# Antibody Fv variants against a Pleosporales SH3 domain-containing protein

Target sequence: MSNTPRRPRLQPRPIRVKAIHAFSAQRSSELSLSPGDEIVVCEINEIGWTFGRCLANGRSGWFPITYTEDVGVEMTLERL

Starting Fv: VH: EVQLVQSGAEVKKPGESLKISCKGSGYTFTNHGIGWVRQMPGKGLEWMGIIFPLASVTRYSPSFQGQVTISADKSISTAYLQWSSLKASDTAMYYCAREENLGRGFGFWGQGTLVTVSS VL: DIVMTQSPDSLAVSLGERATINCKSSQSLFRLVLNKNLLAWYQQKPGQPPKLLIYWASTRASGVPDRFSGSGSGTDFTLTISSLQAEDVAVYYCQQSLKTPFTFGQGTKVEIK

Computed backbone of the complex, before any changes:
Amino acid sequence: MSNTPRRPRLQPRPIRVKAIHAFSAQRSSELSLSPGDEIVVCEINEIGWTFGRCLANGRSGWFPITYTEDVGVEMTLERL
Amino acid sequence: EVQLVQSGAEVKKPGESLKISCKGSGYTFTNHGIGWVRQMPGKGLEWMGIIFPLASVTRYSPSFQGQVTISADKSISTAYLQWSSLKASDTAMYYCAREENLGRGFGFWGQGTLVTVSS
Amino acid sequence: DIVMTQSPDSLAVSLGERATINCKSSQSLFRLVLNKNLLAWYQQKPGQPPKLLIYWASTRASGVPDRFSGSGSGTDFTLTISSLQAEDVAVYYCQQSLKTPFTFGQGTKVEIK
Repeated sequence: MSNTPRRPRLQPRPIRVKAIHAFSAQRSSELSLSPGDEIVVCEINEIGWTFGRCLANGRSGWFPITYTEDVGVEMTLERL
Repeated sequence: EVQLVQSGAEVKKPGESLKISCKGSGYTFTNHGIGWVRQMPGKGLEWMGIIFPLASVTRYSPSFQGQVTISADKSISTAYLQWSSLKASDTAMYYCAREENLGRGFGFWGQGTLVTVSS
Repeated sequence: DIVMTQSPDSLAVSLGERATINCKSSQSLFRLVLNKNLLAWYQQKPGQPPKLLIYWASTRASGVPDRFSGSGSGTDFTLTISSLQAEDVAVYYCQQSLKTPFTFGQGTKVEIK
């Protein structure tokens, strides 16, 4: 956790993606997606399985990154 | 060794149905999408659509939506491209290709299936 | 749909000289979550399927000779063949893999001058 004093400074927020295809979890470790769901991305493996948390329901799990698109990163200026 | 082996060349008449196949081997079939690409004689590459076999999600180019059906059988690691009623304008080479994940493009291609539709 | 436009449509280059092919997309191809531009280049020789040369705009695919290089970002991309060989006579395509449909450029034919 960074404790930086200088401002203004840009700090990227966690990257969010939005589901553009439905995905039904087949294992308890997987996260089901409905189109429009926004997910905070934590980790992506080399074949595109992605771990994240769905903002709408708070559930976490693995899903395919190719079923999503970027939402965009909101740059937040940290205020002193 | 990753391979995609397509079904053989077809000679058909307008109005006939056709289902061509693309069998993947040497990898876990459900880890990758299979795309279909048309190349009309003397023309460039046209992306038709893709299936992601894991959840059977299919996406089509608008030009091919409703014109063809893309499907897969996970139990035999095979993707399909299907027409219910062929037209002479469907005469082309058809390739299947494996999507490499993470936006790495299409790294493995089938040998192509030539479809000829004529009276 | 993302439109991919290549230039030139054809070019003739002497053996051992540099060939340069440009590709422009109608939208940025940058995928933030991957930190990559999702642009690929393919080579297609007569009677053969396409062969992946470059992905992520600048990463050479396995087995591709060093004379092939890719550059660019956002909407403007370049494939360079630093010293054209006889076996490089082919049609070259760019393709975006940011959004379906994963559209191709119209192709660039490279010939020996």

The target is an SH3 domain-containing protein from Pleosporales, and the sequence may be just one of its domains. Every structure here is computed, and every gain, loss or tie is a calculated estimate, not a measurement. Numbering is sequential along each chain. Binder residues carry VH or VL, and unprefixed residues belong to the target.

The site spans loops and strands. At the start, CDR-H2 lies against His21, Trp49, Thr66 and Tyr67, while CDR-H3 meets Glu46, Ile47 and Gly48. CDR-L1 covers Thr68, Glu69, Asp70 and a hydrophobic patch that includes Ile15, Val17, Ile44 and Ile65. Each variant is built on, and compared with, the best design so far, called the incumbent.

## VH Leu54Ile, Arg59Tyr and Arg104Glu

Predicted affinity class for these three swaps: severely compromised. In the incumbent, VH Leu54 rests on Trp49, VH Arg59 lies against His21, and VH Arg104 hydrogen-bonds to the Glu46 backbone. The variant yields no reliable pose, so its contacts are unknown. Reversing a charge near acidic Glu46 may be costly, but no swap can be singled out. The starting design stays.

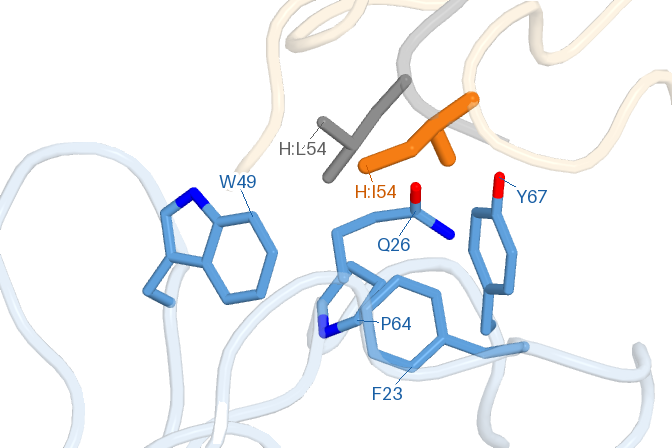
VH Leu54Ile near Phe23, Trp49 and Tyr67, with the old side chain gray, the new one orange and target residues blue. Each close-up shows one of several predicted models, with close polar atoms joined by dashes; the text counts only contacts that most of the models share.

## VH Arg59Phe, VH Leu102Ser and VL Arg31Ile

This combination is expected to weaken binding greatly, and it is dropped. It removes the side chains that meet His21 (VH Arg59) and Glu46 and Gly48 (VH Leu102). It also removes VL Arg31, which hydrogen-bonds to Thr68 and forms a salt bridge with Asp70, neither of which an isoleucine side chain can do. That loss is a plausible cause, though no trustworthy pose emerges to confirm it.

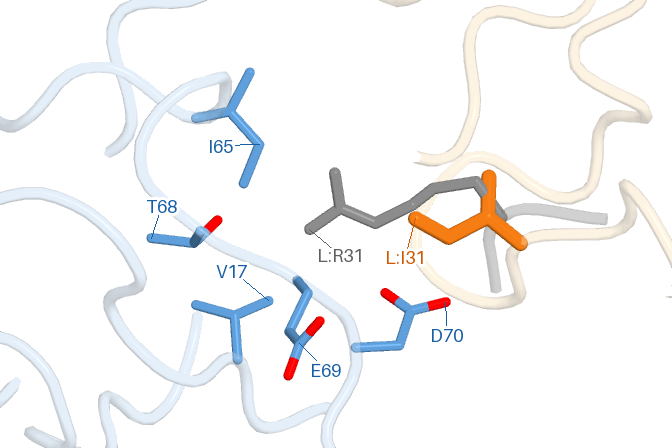
VL Arg31Ile near Thr68, Glu69 and Asp70, with the variant laid onto the earlier pose.

## VH Val57Pro

The modelled effect of VH Val57Pro on target engagement is about neutral. In CDR-H2, valine touches both His21 and Tyr67, whereas proline keeps only Tyr67, and VH Phe52 loses Thr66. The loop appears to tolerate the more rigid residue without profiting from it. The incumbent is unchanged.

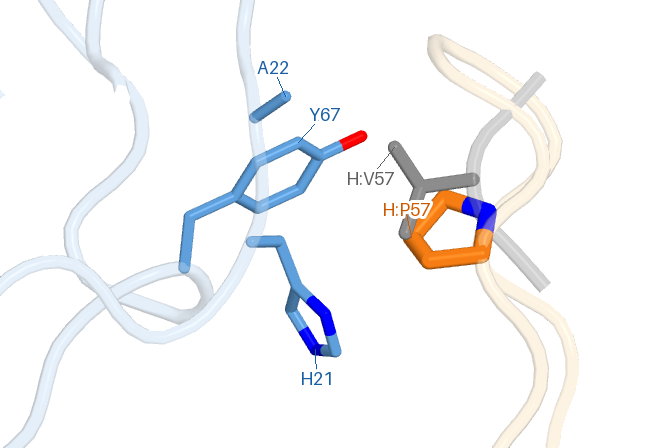
VH Val57Pro beside His21, Ala22 and Tyr67.

## VH Ala55Gln

Predicted affinity class for VH Ala55Gln: improved. The alanine in CDR-H2 touches only Tyr67. Glutamine reaches a different target loop, lying against Phe23 and Ser24 and hydrogen-bonding to the Ser24 backbone. A longer side chain with an amide tip seems well suited to this loop's available backbone, enough to outweigh VH Phe52 losing Tyr67. This variant becomes the incumbent.

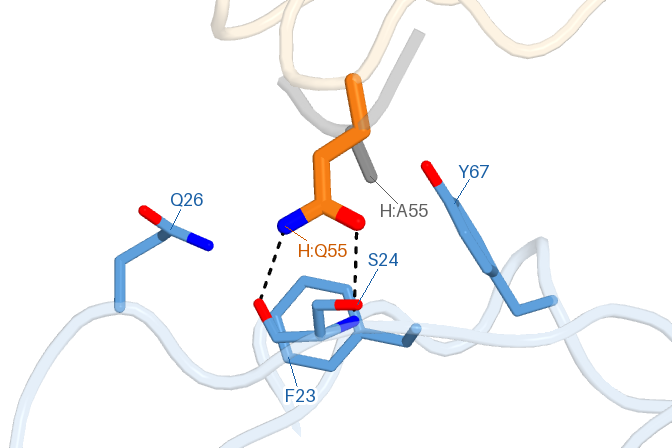
VH Ala55Gln with Phe23, Ser24, Gln26 and Tyr67.

## VH Phe52Tyr, VH Gly103Phe and VL Val33Ser

Together these swaps are expected to improve binding, and all three are carried forward. VH Tyr52 keeps the phenylalanine's contact with Thr66. In CDR-H3, VH Phe103 settles against Ile65 and Thr66, where glycine made no lasting contact. VL Ser33 gives up the valine's hydrophobic patch, but keeps its backbone hydrogen bond to Asp70 and adds one from its hydroxyl. Neighboring VL Leu34 takes over Ile44 and Ile65.

The new packing and polar contact apparently outweigh other losses: VH Asn31 leaves Ile47, and VH Asn101 and VH Arg104 lose their hydrogen bonds to the Ile47 and Glu46 backbones. The credit belongs to the set.

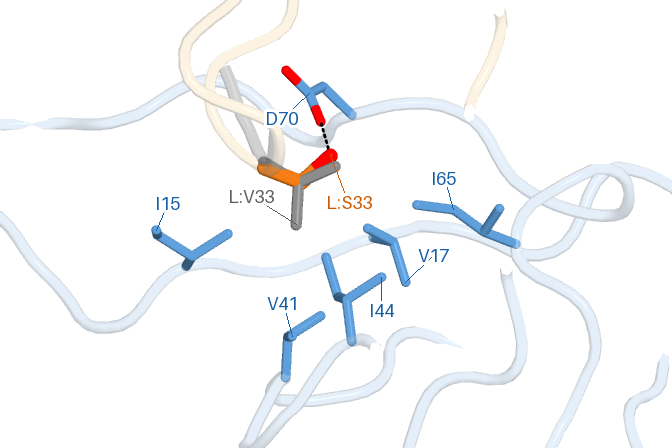
VL Val33Ser among Ile15, Val17, Ile44, Ile65 and Asp70.

## VH Gln55His, VH Asn101Phe and VL Arg31Val

Modelled target engagement with these swaps falls far below the incumbent's, and none is kept. The variant replaces the glutamine bonded to Ser24, puts a bulky ring where VH Asn101 meets Ile47, and removes the VL Arg31 salt bridge to Asp70. No dependable pose results. Disturbing polar anchors on both chains may be the cause.

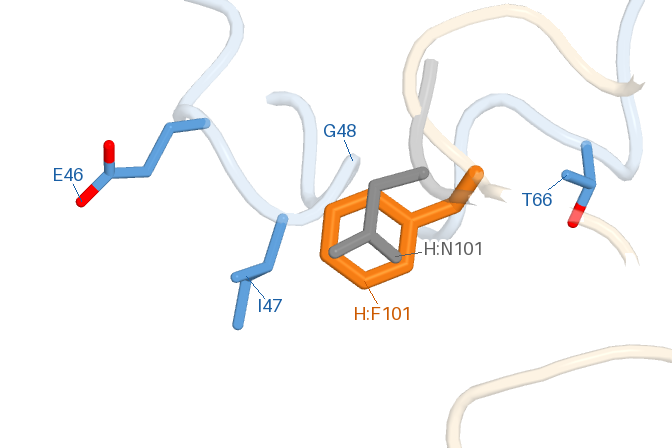
VH Asn101Phe near Glu46, Ile47 and Thr66, with the variant laid onto the earlier pose.

## VH Gln55Ala, VH Asn101Asp and VL Leu34Phe

Predicted affinity class for this trio: severely compromised, so the incumbent stands. The model cannot place the variant with confidence. Alanine cannot supply the glutamine's hydrogen bond to Ser24, which fits the earlier gain from the opposite swap. VH Asp101 also brings negative charge near Glu46, and VL Phe34 may crowd the leucine's place on Ile44 and Ile65.

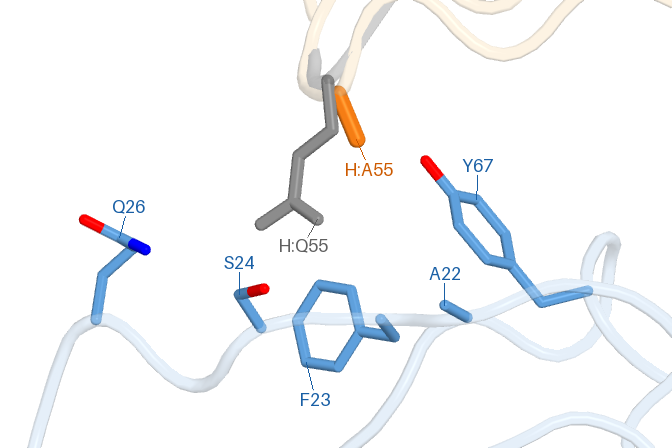
VH Gln55Ala near Phe23, Ser24 and Tyr67, with the variant laid onto the earlier pose.

## VH Tyr52Phe, VH Phe103Val and VL Leu34Ile

These swaps are expected to weaken binding sharply and are discarded. The ring at VH 52 trades Thr66 for Tyr67. VH Val103 only grazes Thr66, where phenylalanine covered both it and Ile65. VL Ile34 makes no steady contact, leaving Ile44 and Ile65. All three swaps are chemically mild, yet together they uncover much of the Ile65–Thr66 surface, suggesting that reach and shape matter beyond hydrophobicity.

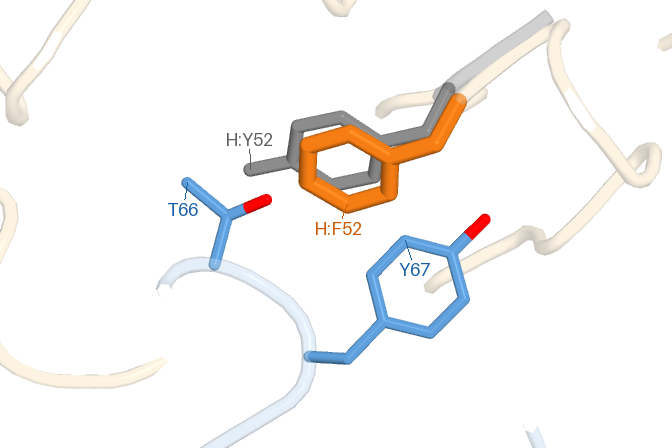
VH Tyr52Phe beside Thr66 and Tyr67.

## VH Val57Pro, VH Glu99Leu and VL Leu98Tyr

Modelled target engagement with these three swaps improves, making this the new incumbent. VH Pro57 now keeps both of the valine's partners, His21 and Tyr67. VH Leu99 merely brushes Thr66, as the glutamate did, and VL Tyr98 in CDR-L3 comes lightly against Glu69 and Asp70, where leucine had no steady contact.

The clearer changes are indirect. VH Tyr52 gains His21 and Tyr67, and the VH Gln55 backbone hydrogen-bonds to Tyr67, while VH Leu102 loses Gly48 and VL Leu34 loses Ile65. CDR-H2 may be better seated. Proline was neutral alone on an earlier background, so it cannot take the credit by itself.

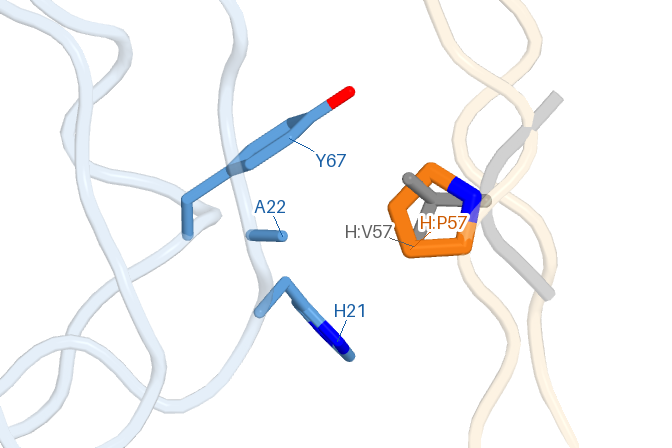
VH Val57Pro against His21, Ala22 and Tyr67.

## VL Arg31Glu, Ser33Tyr and Leu34Ile

Predicted affinity class for these CDR-L1 swaps: severely compromised. No credible pose is found, and the incumbent remains. VL Arg31 and VL Ser33 both bond to Asp70 in the incumbent, and VL Leu34 rests on Ile44. Glutamate would probably be repelled by Glu69 and Asp70, and tyrosine may be too large for the serine's place.

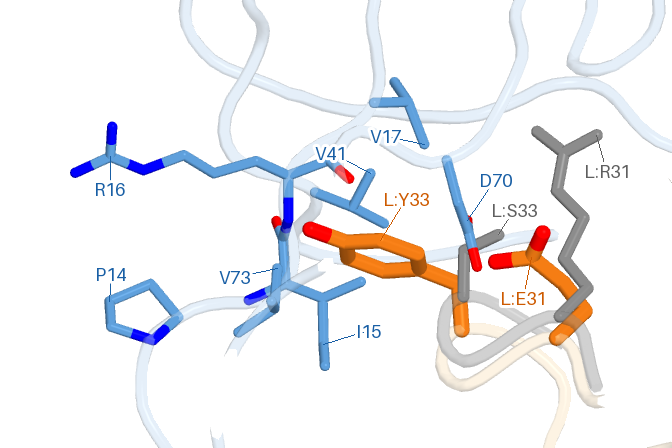
VL Ser33Tyr and Arg31Glu near Ile15, Val17 and Asp70, with the variant laid onto the earlier pose.

## VH Leu54Gln, VL Phe30Tyr and VL Leu34Tyr

This set is expected to weaken binding markedly and is not kept. VH Leu54 sits on Trp49, whereas glutamine only skims Trp49 and Tyr67, plausibly because a polar amide is a poorer partner for the indole ring. VL Tyr30 loses the phenylalanine's faint contact with Asp70. VL Tyr34 keeps Ile44 and gains Ile65, but VH Phe103 and VL Arg31 both lose Ile65, as if displaced.

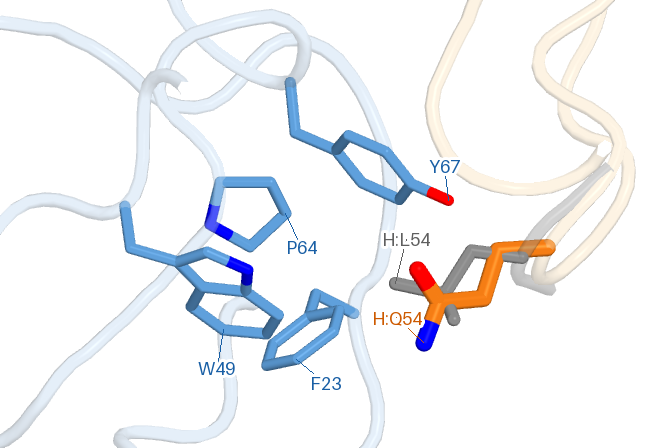
VH Leu54Gln among Phe23, Trp49, Pro64 and Tyr67.

## VH Tyr52Phe, VH Gln55Ala and VL Ser33Val

The modelled effect of these three reversions on target engagement is a large reduction, so the incumbent holds. The pose shifts. VH Phe52 has no stable contact, where tyrosine met His21, Thr66 and Tyr67. VH Ala55 leaves Phe23, Ser24 and Tyr67 for Trp49, which VH Leu54 loses. VL Val33 returns to Val41, Ile44 and Ile65 but no longer bonds to Asp70. The three polar groups may collectively help fix the binder's orientation.

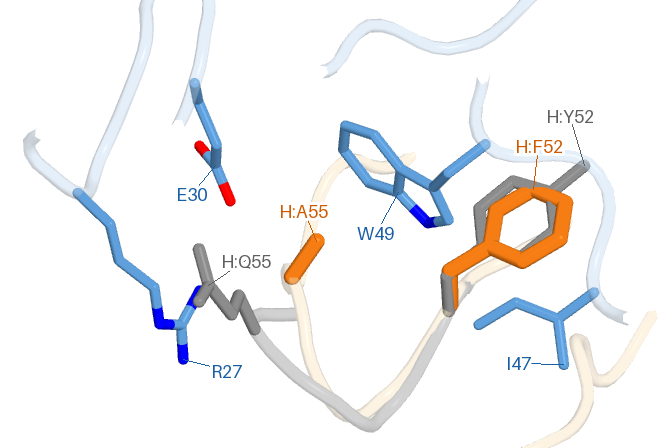
VH Gln55Ala and Tyr52Phe with Arg27, Glu30, Ile47 and Trp49, the old binder laid onto the new pose.

## VH Arg59Ile, Asn101Leu and Leu102Tyr

Predicted affinity class for this combination: severely compromised, and it is dropped. Again the binder moves. VH Arg59 lay against Ile20 and His21 and hydrogen-bonded to the Ile20 backbone, while isoleucine meets Tyr67 instead. VH Leu101 trades Ile47 for Glu46, and VH Tyr102 stays on Glu46 and adds a backbone-to-backbone hydrogen bond. The new contacts apparently cannot make up for these departures and for VH Tyr52 losing His21, Thr66 and Tyr67.

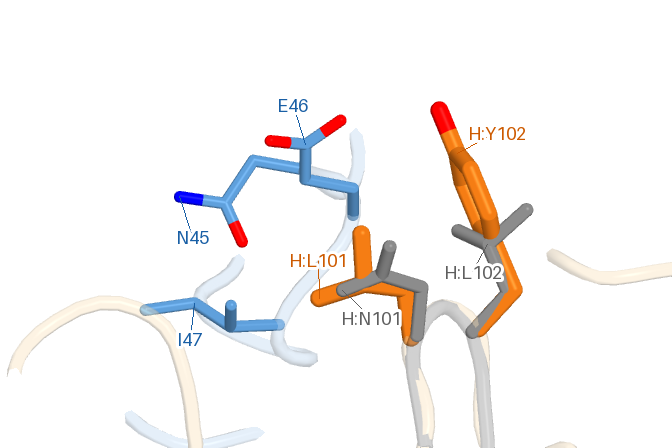
VH Leu102Tyr and Asn101Leu with Asn45, Glu46 and Ile47, the old binder laid onto the new pose.

## VH Tyr52Pro

VH Tyr52Pro is expected to weaken binding greatly, leaving the incumbent in place. Tyrosine spans His21, Thr66 and Tyr67, while proline scarcely reaches Tyr67. VH Gln55 also loses its packing on Phe23 and Ser24, and VH Pro57 leaves Tyr67, although VH Pro53 and VH Ser56 pick it up. This lone swap shows that the position matters. Proline probably both removes a large contact surface and distorts CDR-H2.

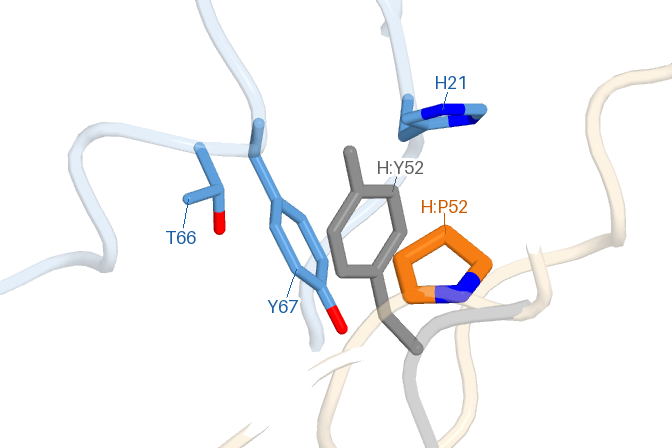
VH Tyr52Pro beside His21, Thr66 and Tyr67.

## VL Leu32Arg

Modelled target engagement with VL Leu32Arg is comparable to the incumbent's, and the swap is not adopted. Arginine loses Val73 but keeps Ile15 and the backbone hydrogen bond to Asp70. That bond needs no particular side chain, and arginine's aliphatic stem can plausibly stand in for leucine against Ile15.

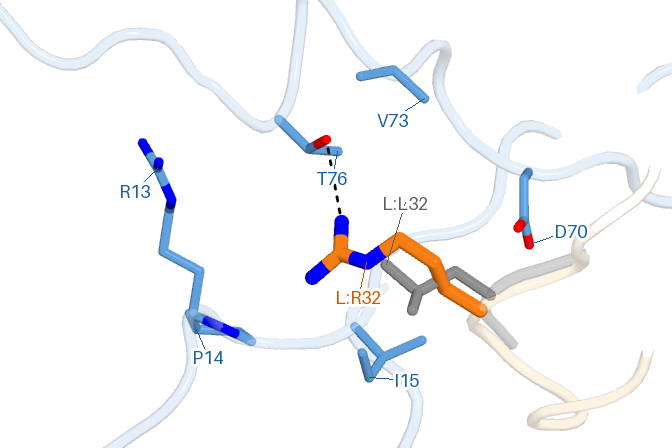
VL Leu32Arg near Ile15, Asp70 and Val73.

## The resulting design and what the target favors

The best design carries VH Phe52Tyr, Ala55Gln, Val57Pro, Glu99Leu and Gly103Phe, with VL Val33Ser and Leu98Tyr. It is predicted to bind far better than the start, with a confidently modelled interface.

Final Fv: VH: EVQLVQSGAEVKKPGESLKISCKGSGYTFTNHGIGWVRQMPGKGLEWMGIIYPLQSPTRYSPSFQGQVTISADKSISTAYLQWSSLKASDTAMYYCARLENLFRGFGFWGQGTLVTVSS VL: DIVMTQSPDSLAVSLGERATINCKSSQSLFRLSLNKNLLAWYQQKPGQPPKLLIYWASTRASGVPDRFSGSGSGTDFTLTISSLQAEDVAVYYCQQSYKTPFTFGQGTKVEIK

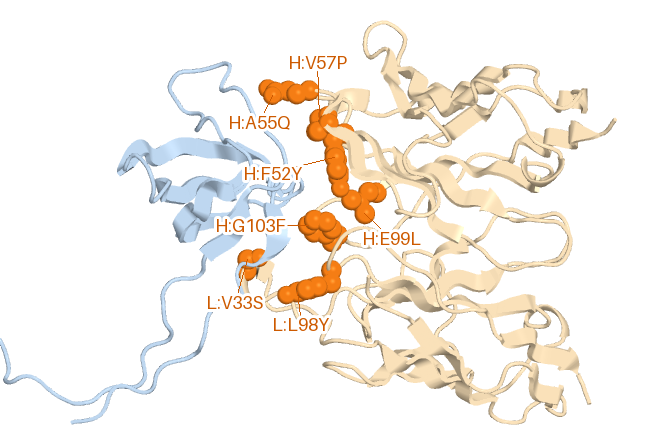
The whole final complex, with the target pale blue, the binder pale orange and side chains that differ from the start as orange spheres.

The predictions favor a binder that covers Ile65, Thr66 and Tyr67 and holds polar anchors on either side. Single swaps give the firmest evidence: glutamine over alanine at VH 55, reaching the Ser24 backbone, and tyrosine over proline at VH 52, spanning His21, Thr66 and Tyr67. VH 57 accepts valine or proline, and VL 32 accepts leucine or arginine.

Grouped swaps support the rest less directly. The acidic Glu69–Asp70 stretch appears to want a positive charge at VL 31 and a small hydrogen-bond donor at VL 33. The models also favor phenylalanine at VH 103 over Ile65 and Thr66, leucine at VH 54 on Trp49, and leucine at VL 34 on Ile44. Arginine at VH 59 reaches the Ile20 backbone, and asparagine at VH 101 sits by Ile47.

The predictions argue against proline at VH 52, new negative charge near Glu46 or Asp70, smaller side chains over Ile65 and Thr66, and trading the polar anchors for hydrophobic residues.